Engineer: The target is a DinB-like domain-containing protein from Leptolinea, possibly just one domain of it: MTSQSERNALVAQIKNFPIELEALLAQYPETMFDIPVKPGEWTIRQIVHHLADAHMNALIRMKLVLTEDKPILKPYDQDKWARQADIELPIQSSLLILRGLHERWAELLSNLPDDDWNRAGIHLENGLVTLDQLLKLYSGHGQTHLDQIRQLSVRQSTQG

The starting design is a 64-residue minibinder: MSFEEKAEEVLEMAERKAPSVETYYLLADALDDAGGDPEKLRQVKDLEEEVNEIYGANIADIAR

Folding the sequences together gives this model.
């Protein structure tokens, strides 16, 4: 059970995420955006576009949970999405998406009645999920990808 | 169906490999029946974990 204080912190983390991401990305020259963060893993470019894709899905899923009774939450193949033609674009398009998206997303979540957090949807592959669980999963999702990007810097420094 | 009957049927459905969506709909109905009852909420949580293990569901994968 997530306390209101803990929920407020997670919503604030969602609100601030695009600024955090942009500050991290400013530490890398653009020439590094096409280097995989580890062998066999995504590049920074793929991660940034994936963040926009995943968090668009998150906002839609949470609105479905808030407006429908036990909606079906369709899975998507994130690896196939990360290989589409639009992933080759400069990251600025996805940074713009994330700025607007996270502002609306944080607003949606900021003043919900307590009972709304127990509303649930059904993910076709991974089961029943409440809005409370989605908050925790998606606030953590962004932070996991920031850590993934940070690992490129660690790997470059240990090559020396 | 009573809360207890729903909880029993959810596990039986998972064990016989019913389509997972049907099992999770009944689990969601049990969650609604639990309302604010702390003991029933704990039972639903325990049942959810067991059902997820049977279907190989991983809630962390939802955000990916």
């Amino acid at each position: 059970m997530t306390s209101q204080s803990e929920r407020n912190a997670l919503v604030a983390q969602i609100k601030n995420f695009p600024i955090e991401l942009e500050a991290l990305l400013a530490q890398y020259p653009e020439t590094m955006f096409d280097i995989p963060v580890k062998p066999g893993e995504w590049t920074i470019r793929q991660i940034v576009h994936h963040l926009a894709d995943a968090h668009m899905n998150a906002l839609i899923r949470m609105k479905l949970v808030l407006t429908e009774d036990k909606p079906i939450l369709k899975p998507y193949d994130q690896d196939k999405w990360a290989r589409q033609a639009d992933i080759e674009l400069p990251i600025q398009s996805s940074l713009l998406i994330l700025r607007g998206l996270h502002e609306r997303w944080a607003e949606l979540l900021s003043n919900l009645p307590d009972d709304d957090w127990n509303r649930a949807g059904i993910h076709l592959e991974n089961g029943l999920v409440t809005l409370d669980q989605l908050l925790k999963l998606y606030s953590g999702h962004g932070q996991t990808h920031l850590d993934q990007i940070r690992q490129l810097s660690v790997r470059q420094s240990t090559q020396g | 169906m009573s809360f207890e009957e729903k909880a029993e049927e959810v596990l039986e459905m998972a064990e016989r490999k019913a389509p997972s969506v049907e099992t999770y709909y009944l689990l969601a109905d049990a969650l609604d029946d639990a309302g604010g009852d702390p003991e029933k909420l704990r039972q639903v949580k325990d049942l959810e974990e067991e059902v997820n293990e049977i279907y190989g569901a991983n809630i962390a994968d939802i955000a990916r």

Where does it sit?

Analyst: Every structure and outcome here is computed, not measured. Binder helix 2 lies against target Lys70, Ile72, Ile122, Gly127 and Leu128. The loop before binder helix 4 meets target Asn126, and that helix and the final residue reach target Arg61, Tyr76, His123, Val129, Gln133, Leu137, Tyr138 and His141.

Engineer: The first candidate edits binder helix 4: Ile59 to Met and Ala63 to Gln. How does it fare?

Analyst: It scores below the starting design. Met59 adds target Val129 and Leu137 to the existing Gln133 contact. Gln63 gives up alanine's packing on target Leu137 but hydrogen-bonds to Gln78 and His141. Burying a polar amide may cost more than those bonds repay, though either edit could be responsible.

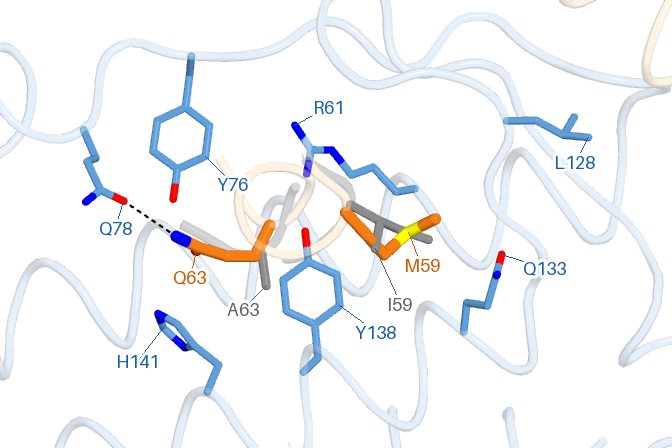
Ala63 to Gln and Ile59 to Met near target Gln78, Gln133 and His141, with old side chains gray, new ones orange and target residues blue. Dashes in these pictures mark polar contacts in a single prediction; only those that persist from model to model count as bonds in the text.

Engineer: What about Ile59 to Leu with Asp61 to Tyr, in the same helix?

Analyst: The modelled interaction gets much weaker. Ile59 packs on target Gln133, whereas leucine, branching farther from the backbone, only grazes it. Tyr61 scarcely reaches the target, much like the aspartate, and binder Ala63 loses target Leu137. Looser packing may contribute.

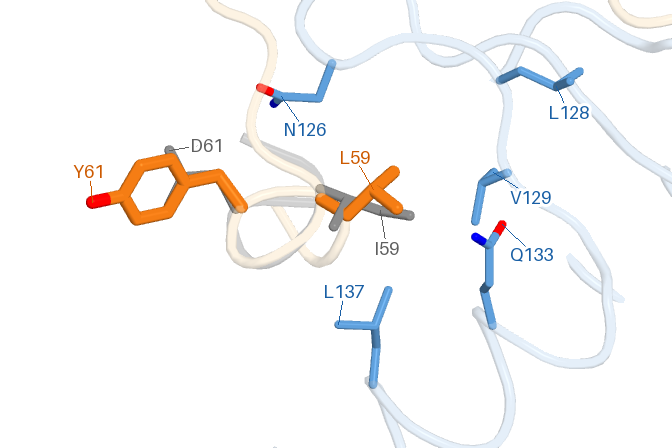
Ile59 to Leu and Asp61 to Tyr beside target Asn126, Gln133 and Leu137.

Engineer: And Asn58 to Asp in the preceding loop, with Ile62 to Leu?

Analyst: That scores far below the start, with no reliable placement on the target. Originally, binder Asn58 makes a backbone hydrogen bond to target Asn126, and Ile62 packs against target His123, Asn126 and Val129. The added charge or the altered branching could upset that arrangement.

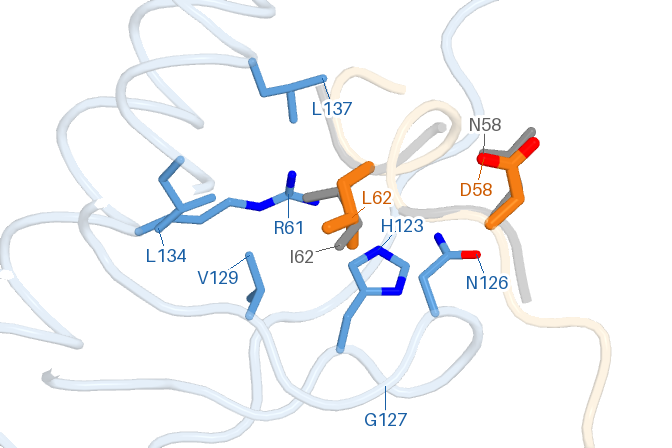
Ile62 to Leu and Asn58 to Asp with target His123, Asn126 and Val129.

Engineer: How does Ala28 to Val, in helix 2, do with Asp61 to Phe?

Analyst: Predicted binding is much weaker, and the pose becomes uncertain. Binder Ala28 rests against target Lys70, where valine might crowd the fit. Phe61 also puts a hydrophobic ring at a position that hardly meets the target.

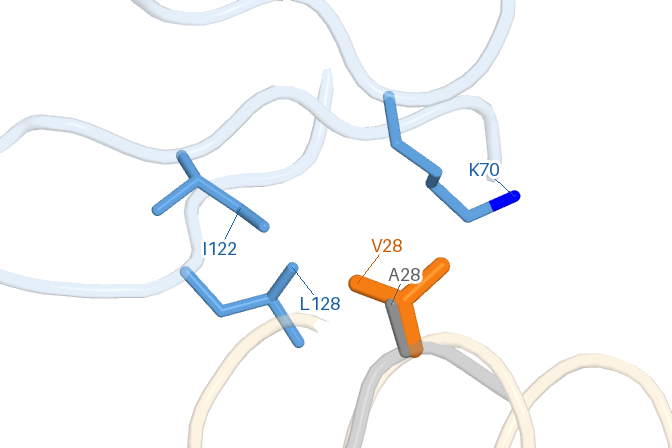
Ala28 to Val, overlaid on the earlier pose, near target Lys70, Ile122 and Leu128.

Engineer: Suppose helix 2 takes Leu27 to Glu, alongside Ile62 to Met.

Analyst: The candidate scores far below the start and has no dependable pose. Binder Leu27 covers target Leu128, a poor partner for a charged glutamate. Meanwhile, flexible methionine replaces the compact isoleucine against target His123 and Val129.

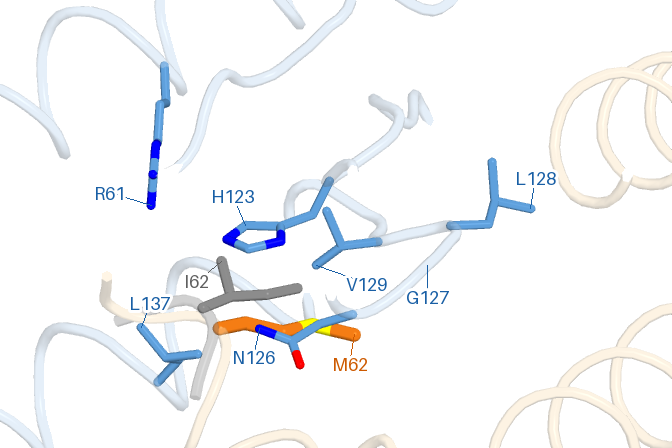
Ile62 to Met beside target His123, Asn126 and Val129.

Engineer: What if Ile62 to Met comes with Leu27 to Phe?

Analyst: Again the modelled interaction is much weaker, with no settled placement. Keeping a hydrophobic partner for target Leu128 does not rescue it. The shared methionine is a suspect, but both replacements for binder Leu27 could also be harmful.

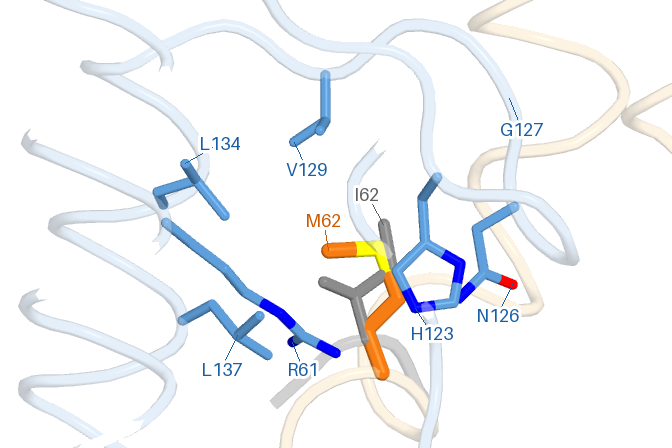
Ile62 to Met among target Arg61, His123, Val129 and Leu137.

Engineer: What comes of Glu15 to Lys in helix 1, plus Asp61 to Gly?

Analyst: It scores below the start. Binder position 15 has no lasting target contact either way, and position 61 remains marginal. Binder Asp29 gains a salt bridge to target Lys70, but Ala63 loses target Leu137 and His141. Glycine may loosen helix 4.

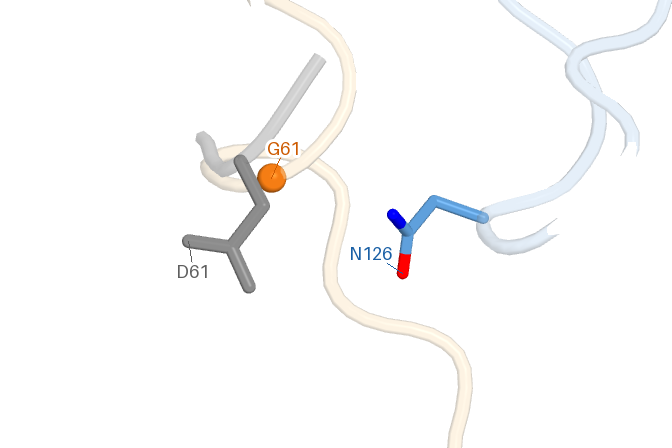
Asp61 to Gly near target Asn126.

Engineer: In helix 3, what do Glu48 to His and Asn52 to Asp do?

Analyst: The modelled interaction gets stronger, so this becomes the current lead and both edits carry forward. Glu48 only brushes target Leu128 and Gln133, whereas His48 packs on Leu128 and hydrogen-bonds to its backbone. A ring with polar nitrogens can do both jobs, which plausibly explains the gain, although the edits are not separated. Position 52 goes from no steady contact to grazing target Asn126. Binder Asp29 also pairs with target Lys70, while Ala63 stops packing on target His141.

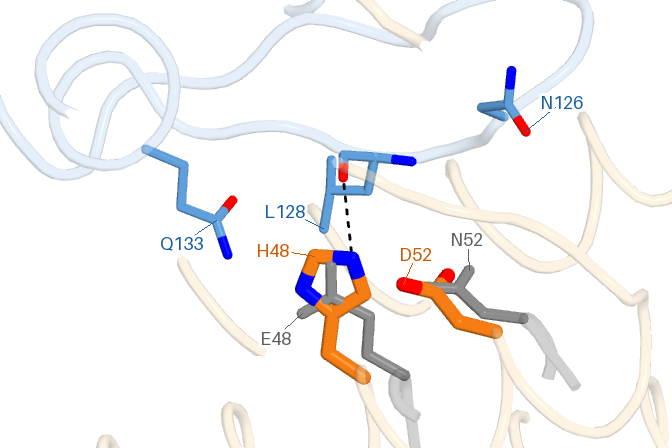
Glu48 to His and Asn52 to Asp with target Asn126, Leu128 and Gln133.

Engineer: On that lead, what about Val21 to Lys and Tyr24 to Phe in helix 2?

Analyst: They score far below it, leaving the pose unresolved. Both original residues pack on target Ile122, and Tyr24 also covers target Gly127 and Leu128. Lysine brings charge to a nonpolar patch, and phenylalanine drops the hydroxyl; either might matter.

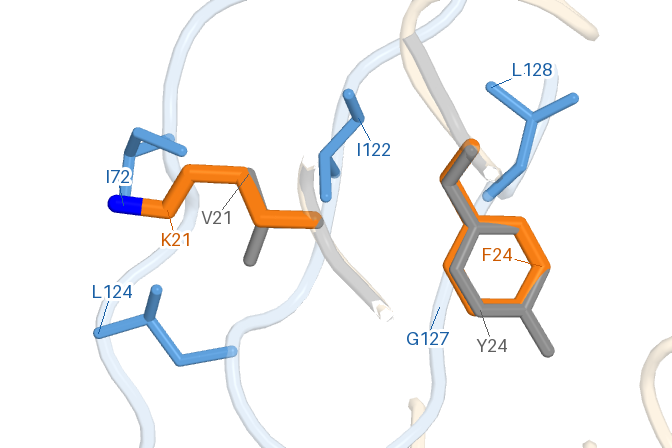
Tyr24 to Phe and Val21 to Lys, overlaid on the earlier pose, near target Ile122, Gly127 and Leu128.

Engineer: How about Tyr25 to Leu in helix 2, with Ala60 to Glu in helix 4?

Analyst: This scores above the current lead and replaces it, carrying both edits forward. Leu25 packs on target Lys70 and Ile122 just as tyrosine does, so that contact needs no aromatic ring. Glu60, like alanine, only skims target Leu137. The contacts don't explain the gain.

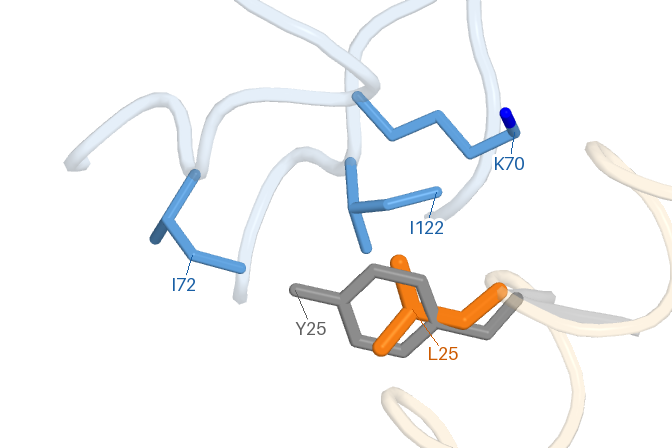
Tyr25 to Leu beside target Lys70, Ile72 and Ile122.

Engineer: Next comes Asn58 to Ala with Ile59 to Met.

Analyst: Predicted binding becomes much weaker, with no trustworthy pose. In the lead, binder Asn58 has its backbone hydrogen bond to target Asn126, and Ile59 packs on target Val129 and Gln133. Met59 still docks in the first candidate, so suspicion leans toward losing the asparagine, which may shape the loop.

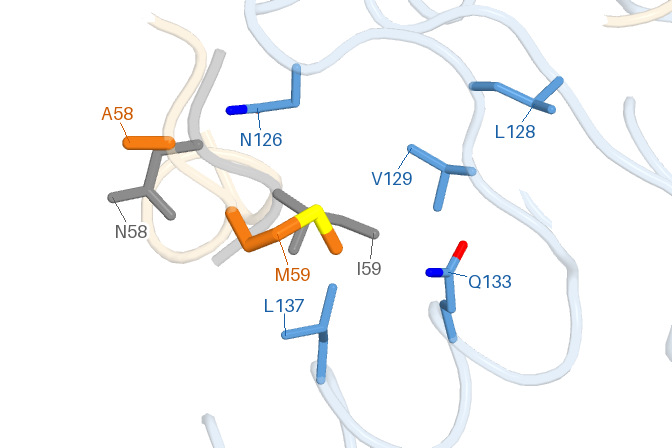
Ile59 to Met and Asn58 to Ala near target Asn126, Val129 and Gln133.

Engineer: What happens with two reversions, Leu25 to Tyr and His48 to Glu?

Analyst: The result scores far below the current lead. Tyr25 keeps target Lys70 and Ile122, but Glu48 gives up both the packing and the hydrogen bond at target Leu128. Binder Val21 also loses target Ile122. Asp52 and Glu60 are still present, so they cannot sustain the improvement alone.

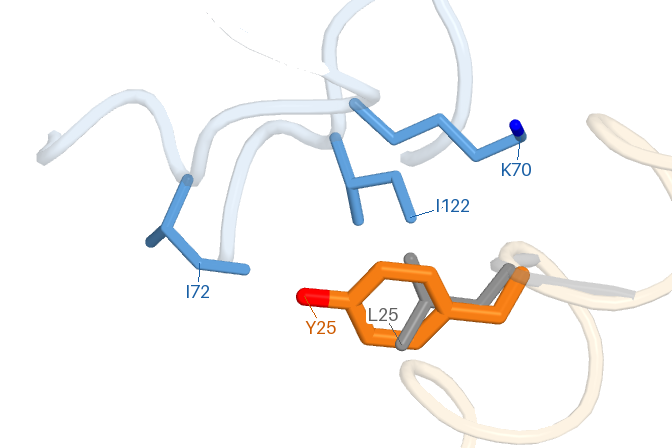
Leu25 to Tyr against target Lys70, Ile72 and Ile122.

Engineer: And Pro38 to Glu in helix 3, together with Asp61 to Leu?

Analyst: The modelled interaction gets weaker. Position 38 stays off the target, and Leu61 grazes target Asn126 as aspartate does. However, binder Ala63 loses target Leu137, and Arg64 trades its backbone hydrogen bond to target Tyr76 for packing on Gln78. The effect may be indirect, through the seating of helix 4.

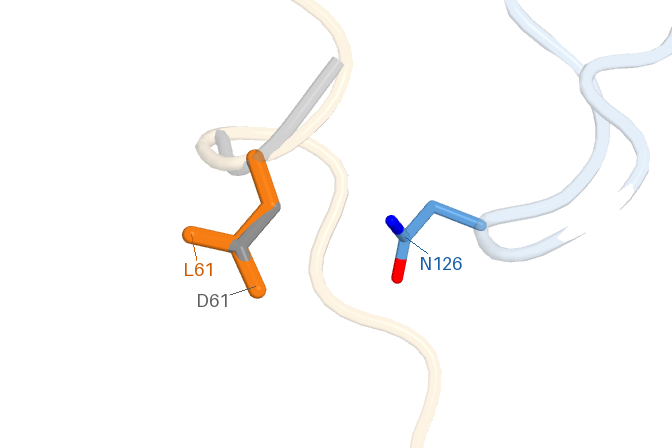
Asp61 to Leu beside target Asn126.

Engineer: At the binder's end, what about Ala63 to Gly and Arg64 to Phe?

Analyst: That pair scores far below the current lead. Ala63 packs on target Leu137 and Tyr138 and makes a backbone hydrogen bond to His141; glycine, lacking the methyl, keeps only glancing contact. Phe64 packs on target His50, Gln78 and His141, but the backbone bond to Tyr76 disappears. The new packing apparently cannot offset those losses.

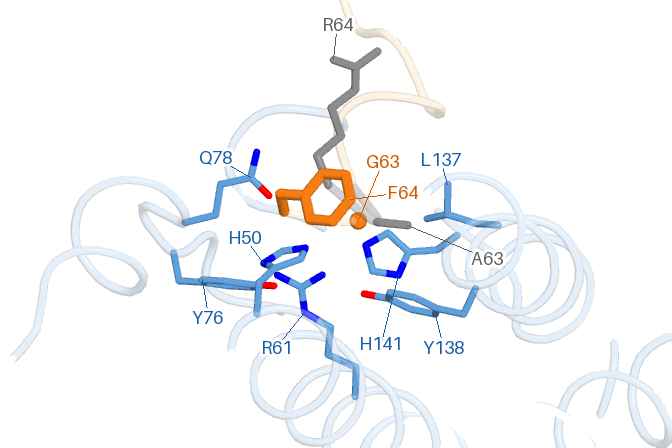
Arg64 to Phe and Ala63 to Gly with target His50, Tyr76, Leu137 and His141.

Engineer: How does Leu25 to Tyr fare with His48 to Phe?

Analyst: The modelled interaction is much weaker, and no convincing pose emerges. Phenylalanine offers a ring but cannot replace histidine's side-chain hydrogen bond to the backbone of target Leu128. That may matter, though the tyrosine, replacing leucine against target Lys70 and Ile122, could share responsibility.

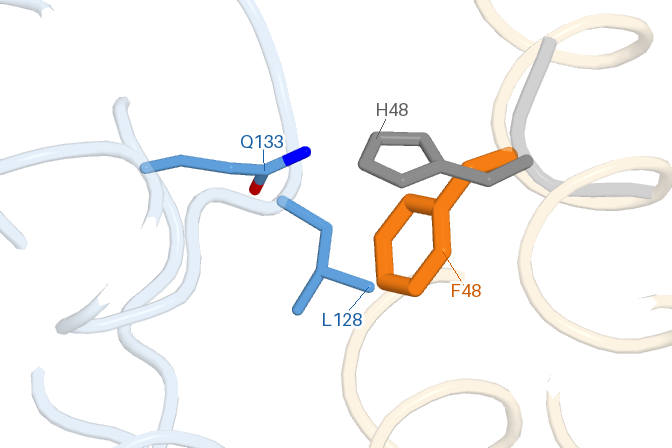
His48 to Phe, overlaid on the earlier pose, near target Leu128 and Gln133.

Engineer: What about Leu25 to Phe and Ala63 to Val?

Analyst: It scores about level with the current lead, which stays. Phe25 adds target Ile72 to leucine's contacts. Val63 keeps target Leu137 and Tyr138, packs on His141, and makes its backbone hydrogen bond to Tyr76 instead. Binder Ile62 gains target Leu137, but Ile59 loses target Val129 and Arg64 shifts its backbone bond from target Tyr76 to Arg61. Both larger hydrophobes seem tolerated, unless their effects cancel.

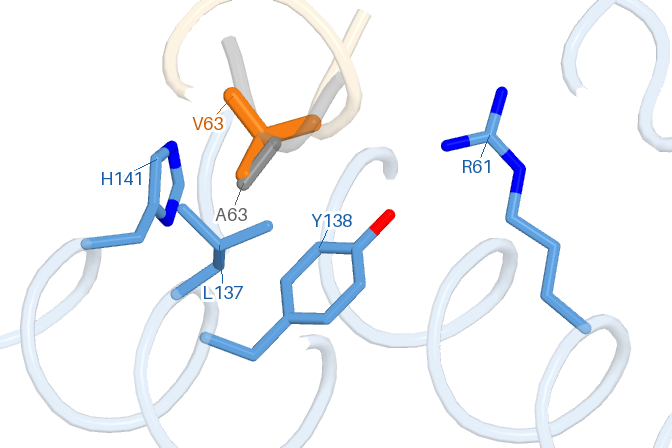
Ala63 to Val among target Arg61, Leu137, Tyr138 and His141.

Engineer: And Lys45 to Trp with His48 to Leu, both in helix 3?

Analyst: This candidate scores far below the current lead, with its placement uncertain. Leucine could pack on target Leu128 but has no polar group for that residue's backbone. Tryptophan adds bulk where binder Lys45 has no steady target contact, so histidine's loss is not isolated.

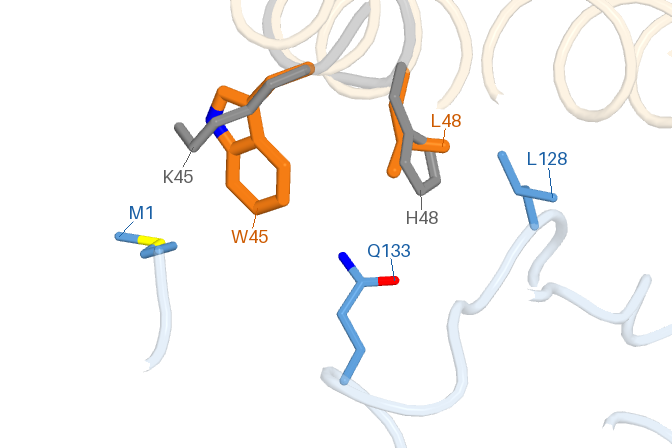
His48 to Leu and Lys45 to Trp, overlaid on the earlier pose, with target Met1, Leu128 and Gln133.

Engineer: What do Asp29 to Glu in helix 2 and Ala57 to Tyr in the loop give?

Analyst: Predicted binding gets weaker. The longer Glu29 loses the salt bridge to target Lys70. Tyr57 extends alanine's contact with target Asn126 to Glu125 and Gly127, but binder Asn58 loses its backbone hydrogen bond to Asn126. The ring may displace the loop.

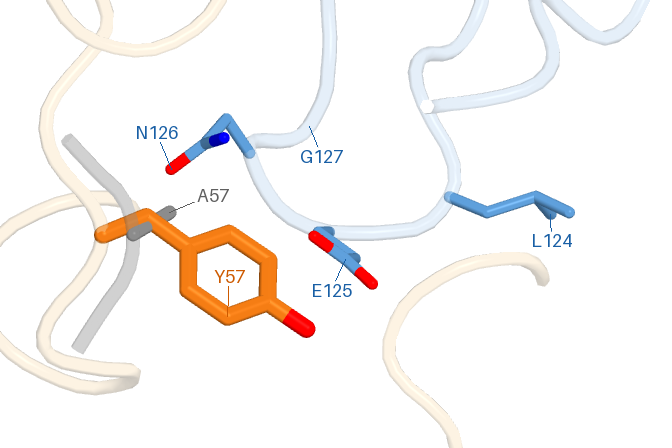
Ala57 to Tyr beside target Glu125, Asn126 and Gly127.

Engineer: Which design is best overall?

Analyst: The one carrying Glu48 to His, Asn52 to Asp, Tyr25 to Leu and Ala60 to Glu. It scores far above the start, with a confidently predicted interface: MSFEEKAEEVLEMAERKAPSVETYLLLADALDDAGGDPEKLRQVKDLHEEVDEIYGANIEDIAR

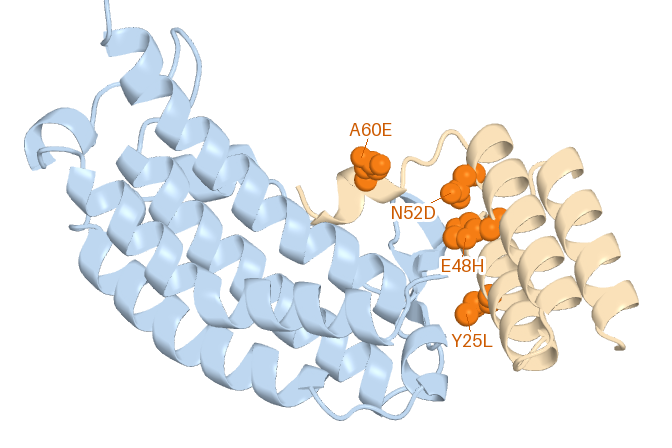
The whole final complex, with the target pale blue, the binder pale orange and side chains that differ from the start as orange spheres.

Engineer: So what does this target want from a binder?

Analyst: The predictions favor nonpolar cover for target Ile122 and Leu128, supplied by binder Val21, Tyr24, Leu25 and Leu27, with His48 both packing on Leu128 and hydrogen-bonding to its backbone. Around target Lys70, they favor a small Ala28 and salt bridges from binder Asp29 and Asp32, although Asp32 also lies near the like charge of target Asp69.

In the binder's loop, they favor Ala57 and Asn58 against target Asn126. Beyond it, the branched Ile59 and Ile62 pack around target Val129, a small hydrophobe at position 63 meets target Leu137 and Tyr138, and Arg64 makes a backbone hydrogen bond to target Tyr76.

Since every edit comes paired, single-position preferences remain inferences. The predictions argue against charge on the nonpolar patch, glycine in helix 4, and replacing binder His48, Asn58 or Ile62. Even the marginal Asp61 is worth keeping, as every candidate replacing it scores lower. Extra bulk that adds contacts while displacing a backbone hydrogen bond is not favored either.